Designing a minibinder against the Pseudomonas DNA-binding protein HRm

Target sequence: MNKKQLVAAIAERAGISKILARKALDSILEAVGETLKQGKAVGIVNFGSFSVSQTKPRVGRNPRTKQRINIPSCNKPTFKAGQGLKRTVNPAF

Starting design, an 88-residue minibinder: SESPAQELMLILIEIARRIGEGGDDDETIMIIAIIAFGMAALAQTLPPSQLRKARKELKEVYDKFSPTQKEIMKAVLDYFDELIKANS

Modelled complex:
Amino acid sequence: MNKKQLVAAIAERAGISKILARKALDSILEAVGETLKQGKAVGIVNFGSFSVSQTKPRVGRNPRTKQRINIPSCNKPTFKAGQGLKRTVNPAF
Amino acid sequence: SESPAQELMLILIEIARRIGEGGDDDETIMIIAIIAFGMAALAQTLPPSQLRKARKELKEVYDKFSPTQKEIMKAVLDYFDELIKANS
């Protein structure tokens, strides 16, 4: 499902225009993104959370030249699934 | 009058209510979860008085959600309560 399809689904299910559905979806995404930009998490208990983690700096090798390279830390947006979502995708357990 | 974040919060509550009426298929649950993340993010920006209003509005429609949808919406209500307590 892509963004255009999601907007259409919201509009149909909520009985609102695609313009309003797109504005609502864009505003949701902006609110989540702004929270992550501030270094804060956003989550729903048992479903999961979005957060920002910092990758560890490390030493790697260029696979072509075999030279050592320094890989700096960076900010990485992450999603961590909650226990309820994990059970949903594994219903046998 | 309402702040822009509060107006969006109240609109999201109504959108979630309408979408929840359509059933309990996986697409519906995913859309409601997306809306819930928006509510949780917006709630972090609202003062306690506006959070209490949002909580009241969501609680008034809470019983219309299916059991699965209620799990998501209860997590939102509980988060509103945590923020209200923290900022009171």
């Amino acid at each position: 499902m892509n963004k255009k399809q999601l907007v259409a689904a919201i509009a149909e299910r909520a009985g609102i225009s695609k313009i309003l559905a797109r504005k609502a979806l864009d505003s949701i995404l902006e609110a989540v993104g702004e929270t992550l930009k501030q270094g804060k998490a956003v989550g729903i208990v048992n479903f999961g959370s979005f957060s920002v983690s910092q990758t560890k700096p490390r030493v790697g090798r260029n696979p072509r030249t075999k030279q050592r390279i320094n890989i700096p830390s960076c900010n990485k947006p992450t999603f961590k699934a909650g226990q309820g979502l994990k059970r949903t995708v594994n219903p046998a357990f | 009058s309402e702040s822009p974040a509060q107006e969006l919060m109240l609109i999201l509550i109504e959108i979630a209510r309408r979408i929840g009426e359509g059933g309990d298929d996986d697409e519906t649950i995913m859309i409601i979860a997306i809306i819930a993340f928006g509510m949780a993010a917006l709630a972090q920006t609202l003062p306690p008085s506006q959070l209490r209003k949002a909580r009241k509005e969501l609680k008034e429609v809470y019983d219309k959600f299916s059991p699965t949808q209620k799990e998501i919406m209860k997590a939102v209500l509980d988060y509103f309560d945590e923020l209200i307590k923290a900022n009171s």

The target site combines a helical surface, including Leu6, Arg13, Ile28 and Ala31, with a strand and loop region running from Val42 to Phe50. The binder meets it mainly through helices 1 and 2. Every structure and binding outcome here comes from computation, not measurement. Mutations are always in the binder, and each trial is compared with the current lead, initially the starting design.

Problem 1. What does E2T+F37M do to the starting design?

Solution. Predicted binding is greatly reduced. Binder Phe37 spreads its ring across target Val42, Gly43, Ile44, Phe47, Gly48 and Phe50. Methionine keeps the phenylalanines and reaches target Phe79 but leaves the rest uncovered. Position 2 makes no lasting contact either way, so the missing ring is the likelier cause.

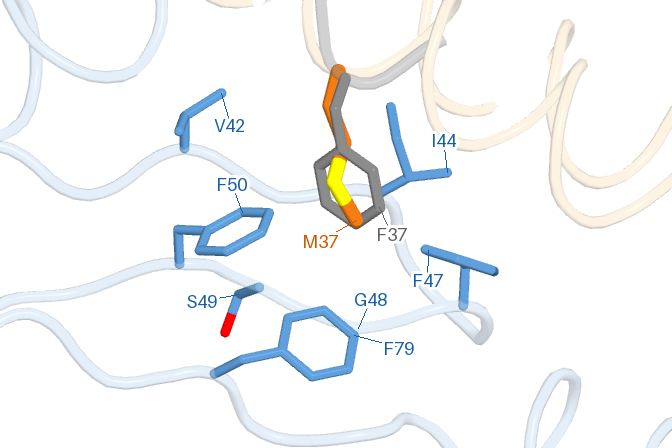
F37M beside target Ile44, Phe47, Phe50 and Phe79, with the old side chain gray, the new one orange and target residues blue. These views use one predicted model apiece and draw its polar contacts as dashes; the text follows the consensus of the predictions, so the two can differ.

Problem 2. How does T28N+A36Q, in helix 2, fare?

Solution. It is predicted to bind worse. Binder Asn28 still hydrogen-bonds to target Arg13, and Gln36 still meets target Ile44. However, binder Ile19 and Ile31 lose target Ile10 and Leu6 respectively, suggesting that the larger polar residues disturb nearby packing.

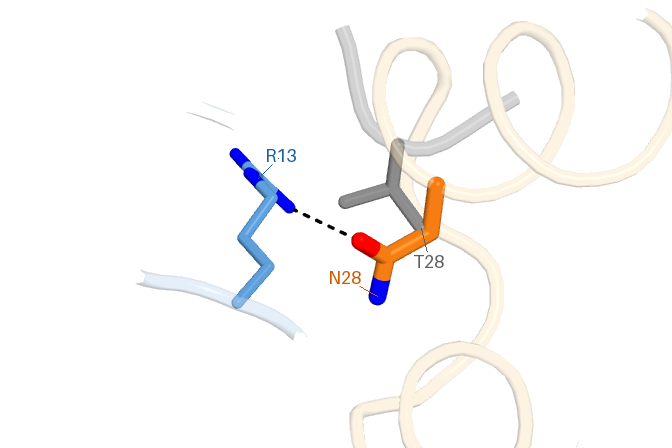
T28N with target Arg13.

Problem 3. What follows from L12N+I34L+K53E, spread over three helices?

Solution. Computed binding goes down, and the pose changes. Binder residue 12 exchanges nonpolar contact with target Ile28 for a hydrogen bond to the target's Gly43 backbone. Residue 34 keeps target Ile28 but swaps Leu6 for Ile44, while 53 stays off the interface. The rearrangement makes individual effects hard to separate.

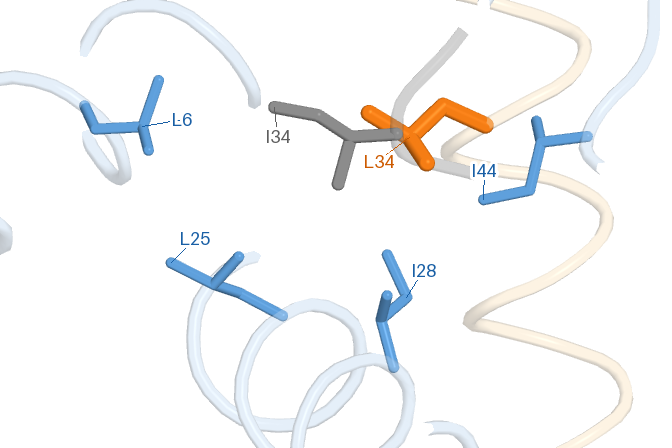
I34L among target Leu6, Leu25, Ile28 and Ile44.

Problem 4. What happens with I34R+G38L+Q44P, all in helix 2?

Solution. Predicted affinity decreases sharply, and the binder cannot be placed reliably. Arginine replaces an isoleucine that lay against target Leu6 and Ile28, leucine adds bulk where glycine skimmed target Ile28 and Val32, and proline replaces a glutamine bonded to the target's Ala41 backbone. Buried charge, crowding or helix distortion could each be responsible.

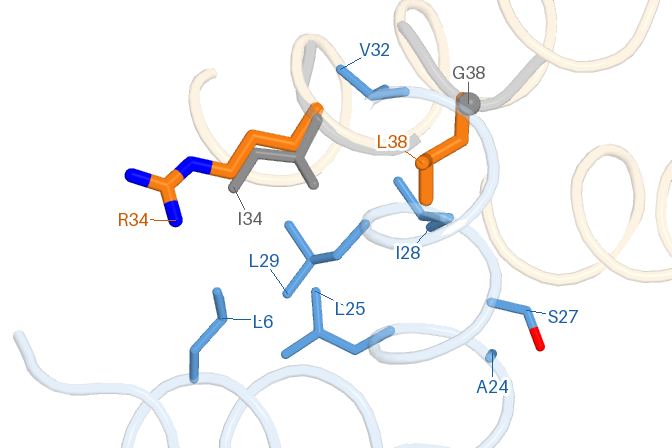
I34R+G38L, laid onto the earlier design's pose, near target Leu6, Ile28 and Val32.

Problem 5. What is the effect of I11L+G22R+A75S, in helices 1 and 4?

Solution. The trio is predicted to boost binding and becomes the current lead. Binder positions 11 and 22 previously had no stable partners. Now Leu11 meets target Leu20, while Arg22 lies along target Arg13 and hydrogen-bonds to the Glu12 backbone. Binder Ser75 keeps target Val45, bonds to its backbone and adds target Ile44. Each plausibly helps by extending the interface.

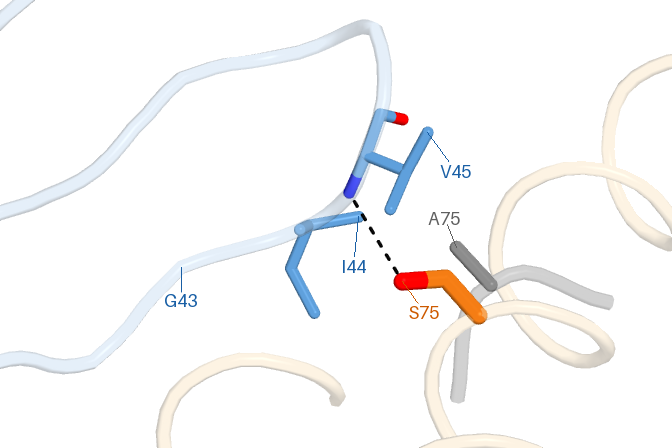
A75S beside target Gly43, Ile44 and Val45.

Problem 6. How does L12V+A36S compare with the current lead?

Solution. It is predicted to bind much worse. Binder Val12 and Ser36 retain target Ile28 and Ile44 respectively, but binder Ile34 loses target Ile28. Valine and serine both favor helices less than the residues they replace, which may matter, since the contacts alone hardly explain so large a drop.

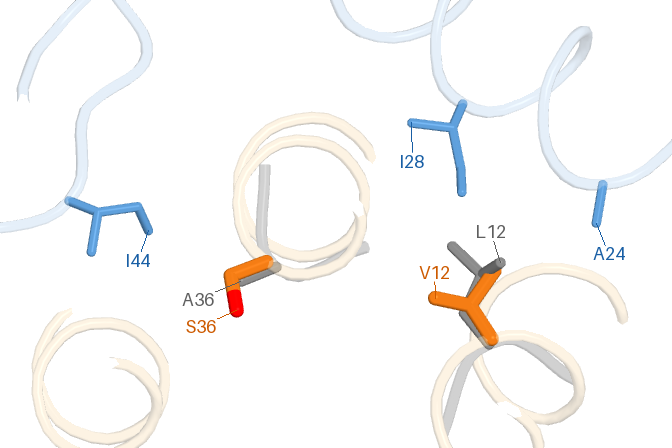
L12V+A36S with target Ala24, Ile28 and Ile44.

Problem 7. What do the aromatic mutations I19Y+T28W do?

Solution. Computed binding goes down steeply. Binder residue 19 loses target Ile10 and Ala14, keeping only Arg13. Binder Trp28 reaches target Met1 and Ala9 but gives up threonine's hydrogen bond to Arg13, and binder Glu27 loses its salt bridge to that arginine. The rings probably crowd this corner.

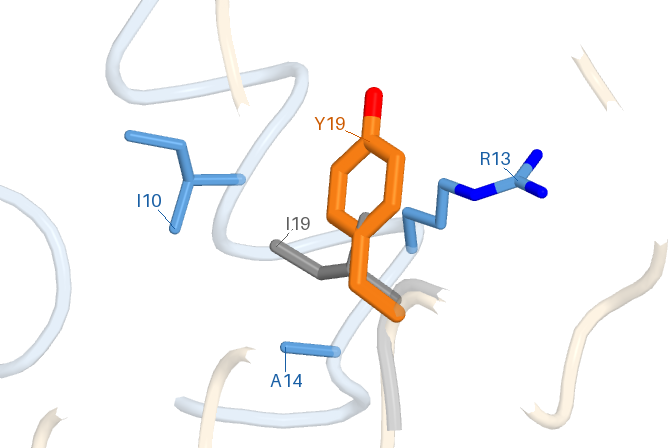
I19Y with target Ile10, Arg13 and Ala14.

Problem 8. What results from L8F+E27D+A40R?

Solution. Predicted binding falls far, with no trustworthy pose. In the current lead, binder Leu8 meets target Ser27, Glu27 pairs with target Arg13, and Ala40 grazes target Val42 and Gly43. Added bulk at 8, shorter reach at 27 or a charge at 40 might each upset the fit.

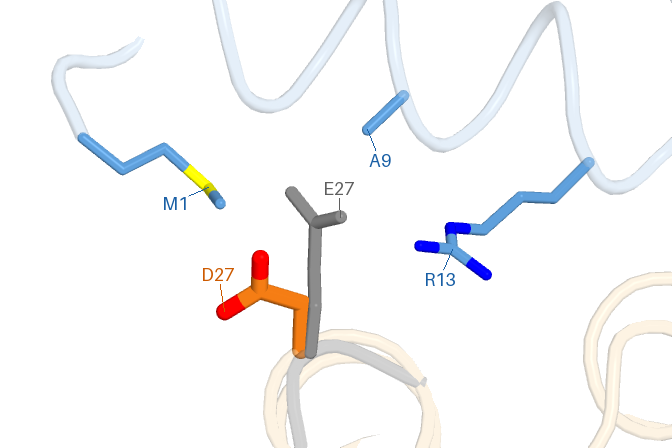
E27D, laid onto the earlier design's pose, near target Met1, Ala9 and Arg13.

Problem 9. How does L12Q+A33M+I35H perform?

Solution. Predicted affinity decreases. Binder Gln12 keeps target Ile28 and adds hydrogen bonds to target Ser27 and the Ala24 backbone. Binder His35 meets target Ile28 more fully than isoleucine did, and Met33 stays against target Phe47. The contacts leave the decline unexplained, though new hydrogen bonds must repay the cost of shedding water.

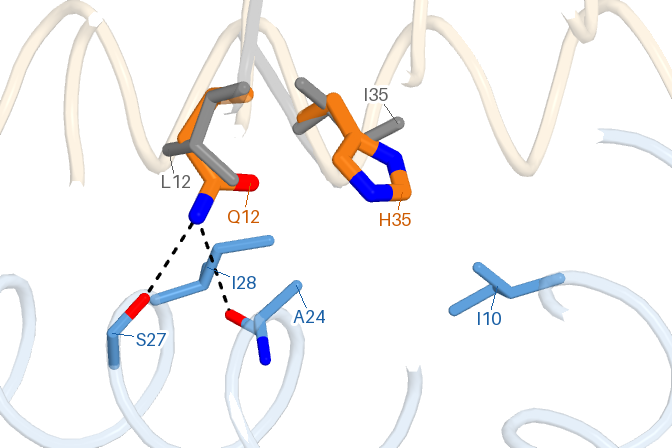
L12Q+I35H near target Ala24, Ser27 and Ile28.

Problem 10. What comes of the nonpolar mutations D25V+A40F+Q44M?

Solution. They are predicted to diminish binding. Binder Phe40 covers target Val42 and Gly43 better than alanine. However, valine at 25 cannot keep aspartate's salt bridge to target Arg13, and methionine at 44 trades a hydrogen bond to the target's Ala41 backbone for contact with Thr35. These polar losses may outweigh the added packing.

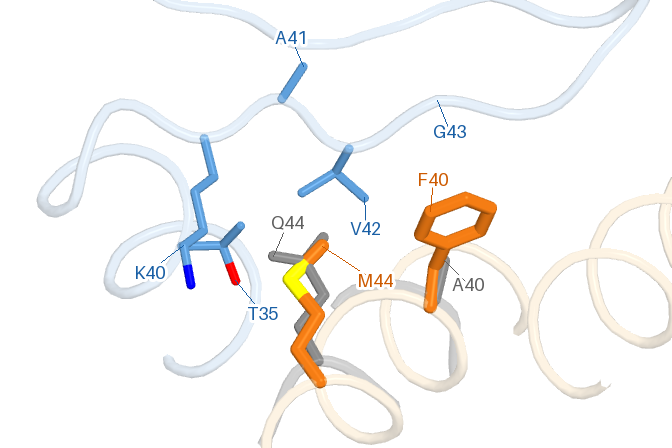
Q44M+A40F with target Thr35, Ala41, Val42 and Gly43.

Problem 11. Where does R22E+F37V leave the design?

Solution. Predicted binding is reduced. Binder Glu22 stays beside target Arg13 but cannot donate arginine's hydrogen bond to the Glu12 backbone. Binder Val37 retains the phenylalanine's larger partners yet loses target Gly43 and Gly48. As in trial 1, a broad ring seems better suited to the flat surface these glycines leave.

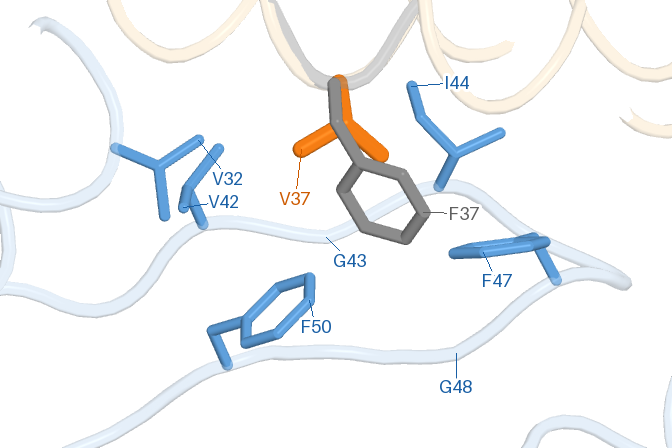
F37V among target Val42, Gly43, Ile44, Phe47, Gly48 and Phe50.

Problem 12. What is the outcome of D25Y+L42A+V76F?

Solution. The variant is predicted to bind far worse. Binder Tyr25 touches target Arg13 without aspartate's salt bridge, and Ala42 no longer reaches target Ala31 as leucine did. Binder Phe76 makes fuller contact with target Ile44 than valine, apparently too little to compensate.

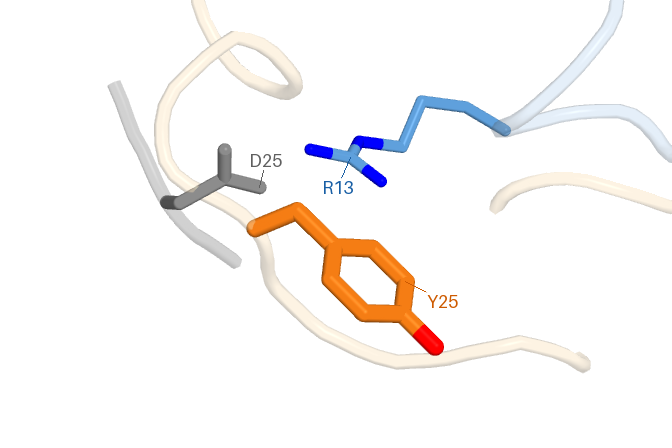
D25Y with target Arg13, the old binder laid onto the new pose.

Problem 13. What does L12K+A33Q do?

Solution. Computed binding goes down substantially. Binder Lys12 keeps target Ile28 and hydrogen-bonds to target Ser27, while Gln33 remains against target Phe47. Binder Leu42 loses target Ala31. Placing a charge and an amide beside nonpolar surfaces may cost more than the new bond returns.

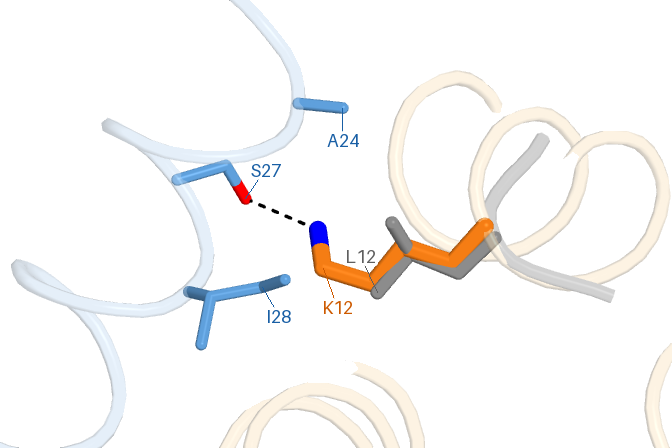
L12K beside target Ala24, Ser27 and Ile28.

Problem 14. How does R22Y+E27D+I31S fare?

Solution. Predicted affinity decreases greatly, and the pose is too uncertain to read. The mutations remove the binder arginine bonded to the target's Glu12 backbone, shorten the acid paired with target Arg13, and replace an isoleucine touching target Leu6 with a small polar residue. Any could contribute.

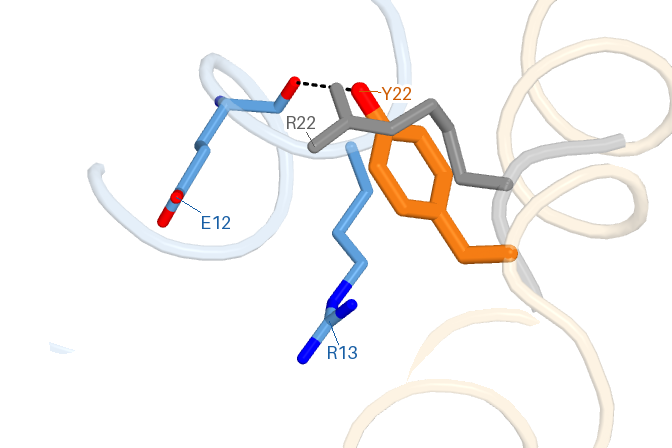
R22Y near target Glu12 and Arg13.

Problem 15. What happens with T28A+A40I, in helix 2?

Solution. Predicted binding is improved, making this the current lead. Binder Ile40 rests firmly against target Val42, which alanine only grazed. Ala28 gives up the hydrogen bond to target Arg13, while binder Ile31 gains target Ala9 and Ile10. Some contacts lapse, including binder Phe37 with target Gly48. Closer nonpolar packing and alanine's helix preference may explain the gain, but neither mutation is isolated.

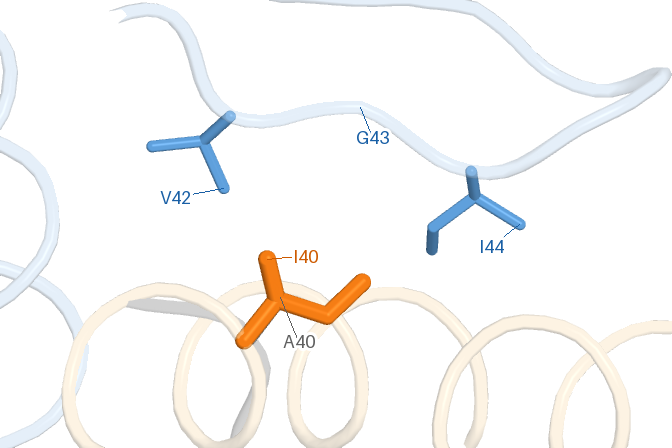
A40I beside target Val42, Gly43 and Ile44.

Problem 16. What effect does L12N+I31L have?

Solution. It is predicted to diminish binding severely. Binder Asn12 keeps target Ile28 and hydrogen-bonds to target Ser27. Binder residue 31 holds target Ala9 and Ile10 but exchanges Leu6 for Arg13, and binder Glu27 loses target Met1. Leucine's different branching may fit this spot poorly.

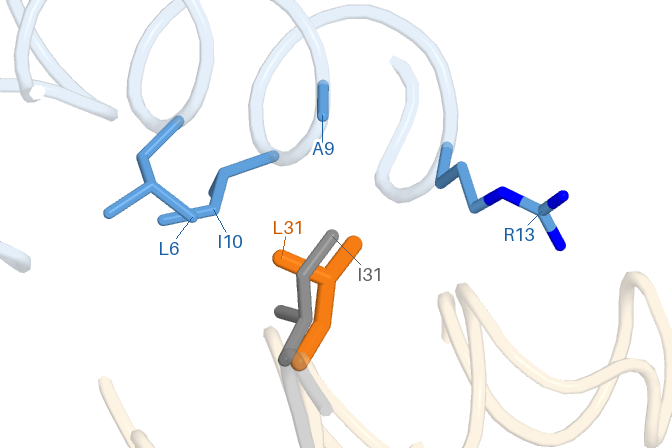
I31L among target Leu6, Ala9, Ile10 and Arg13.

Problem 17. How does L11D+L12M+E27D compare?

Solution. Predicted binding is much reduced. Binder Asp11 abandons leucine's contact with target Leu20. Met12 retains target Ile28, though binder Ile34 loses it. Binder Asp27 keeps the salt bridge to target Arg13 but drops glutamate's packing against it and Met1. Lost packing is a plausible cause.

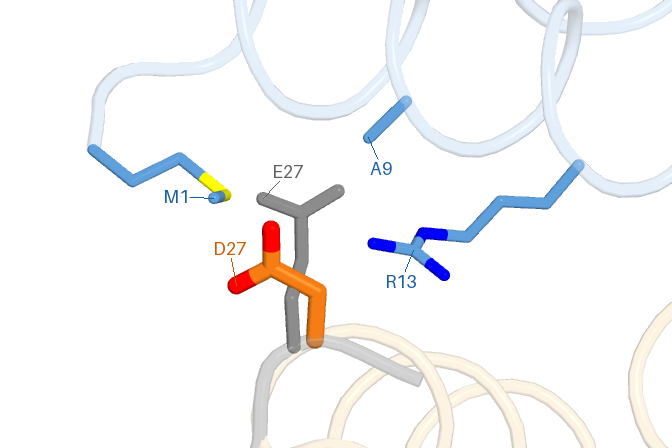
E27D with target Met1, Ala9 and Arg13.

Problem 18. What results from L12N+I35H?

Solution. Predicted binding is essentially unchanged, and the current lead stays. Binder Asn12 again touches target Ile28 and bonds to Ser27, while His35 makes fuller contact with target Ile28 than isoleucine did. Asparagine at 12 can therefore be tolerated. This points to I31L as the trouble in trial 16, unless His35 is compensating here.

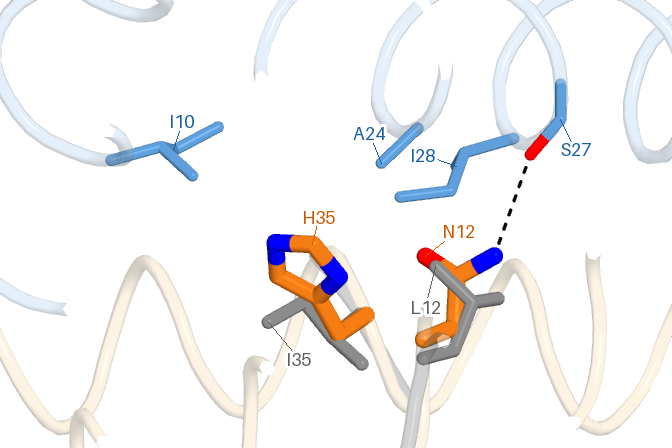
L12N+I35H near target Ala24, Ser27 and Ile28.

The best design, from trial 15, carries I11L+G22R+T28A+A40I+A75S. It has a confidently modelled interface and is predicted to bind far better than the start.

Final sequence: SESPAQELMLLLIEIARRIGERGDDDEAIMIIAIIAFGMIALAQTLPPSQLRKARKELKEVYDKFSPTQKEIMKSVLDYFDELIKANS

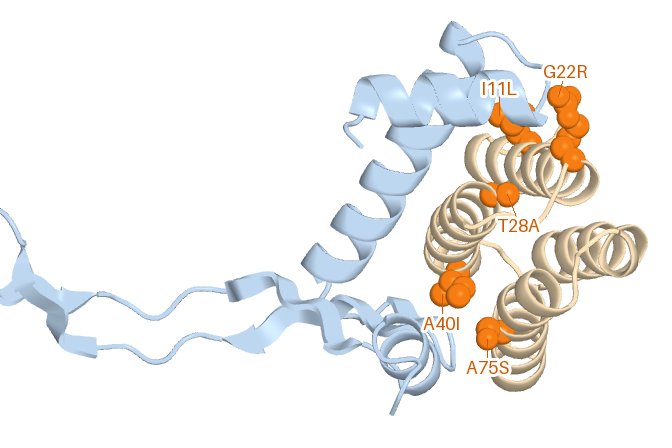
The final complex, with the target pale blue, the binder pale orange and side chains that differ from the start as orange spheres.

The predictions favor a nonpolar core with polar anchors at its edges, although grouped mutations leave individual contributions uncertain. On the target's strands, they favor an aromatic binder Phe37, flanked by small Ala33 against target Phe47 and branched Ile40 against target Val42. On the target's helices, they favor aliphatic binder residues: Leu11 at target Leu20, Ile31 and Ile34 around target Leu6, and Leu42 at target Ala31. Binder position 12, facing target Ile28, suits leucine but accepts asparagine alongside His35.

Around target Arg13, the predictions favor binder Asp25 and Glu27 for salt bridges, Ile19 and Arg22 for packing, and a small residue at 28. Binder Arg18 and Ser75 supply hydrogen bonds to the target backbone. They argue against aromatic bulk at binder 19 and 28, losing the acid at 25, shortening it at 27, and placing charges against the target's nonpolar patches.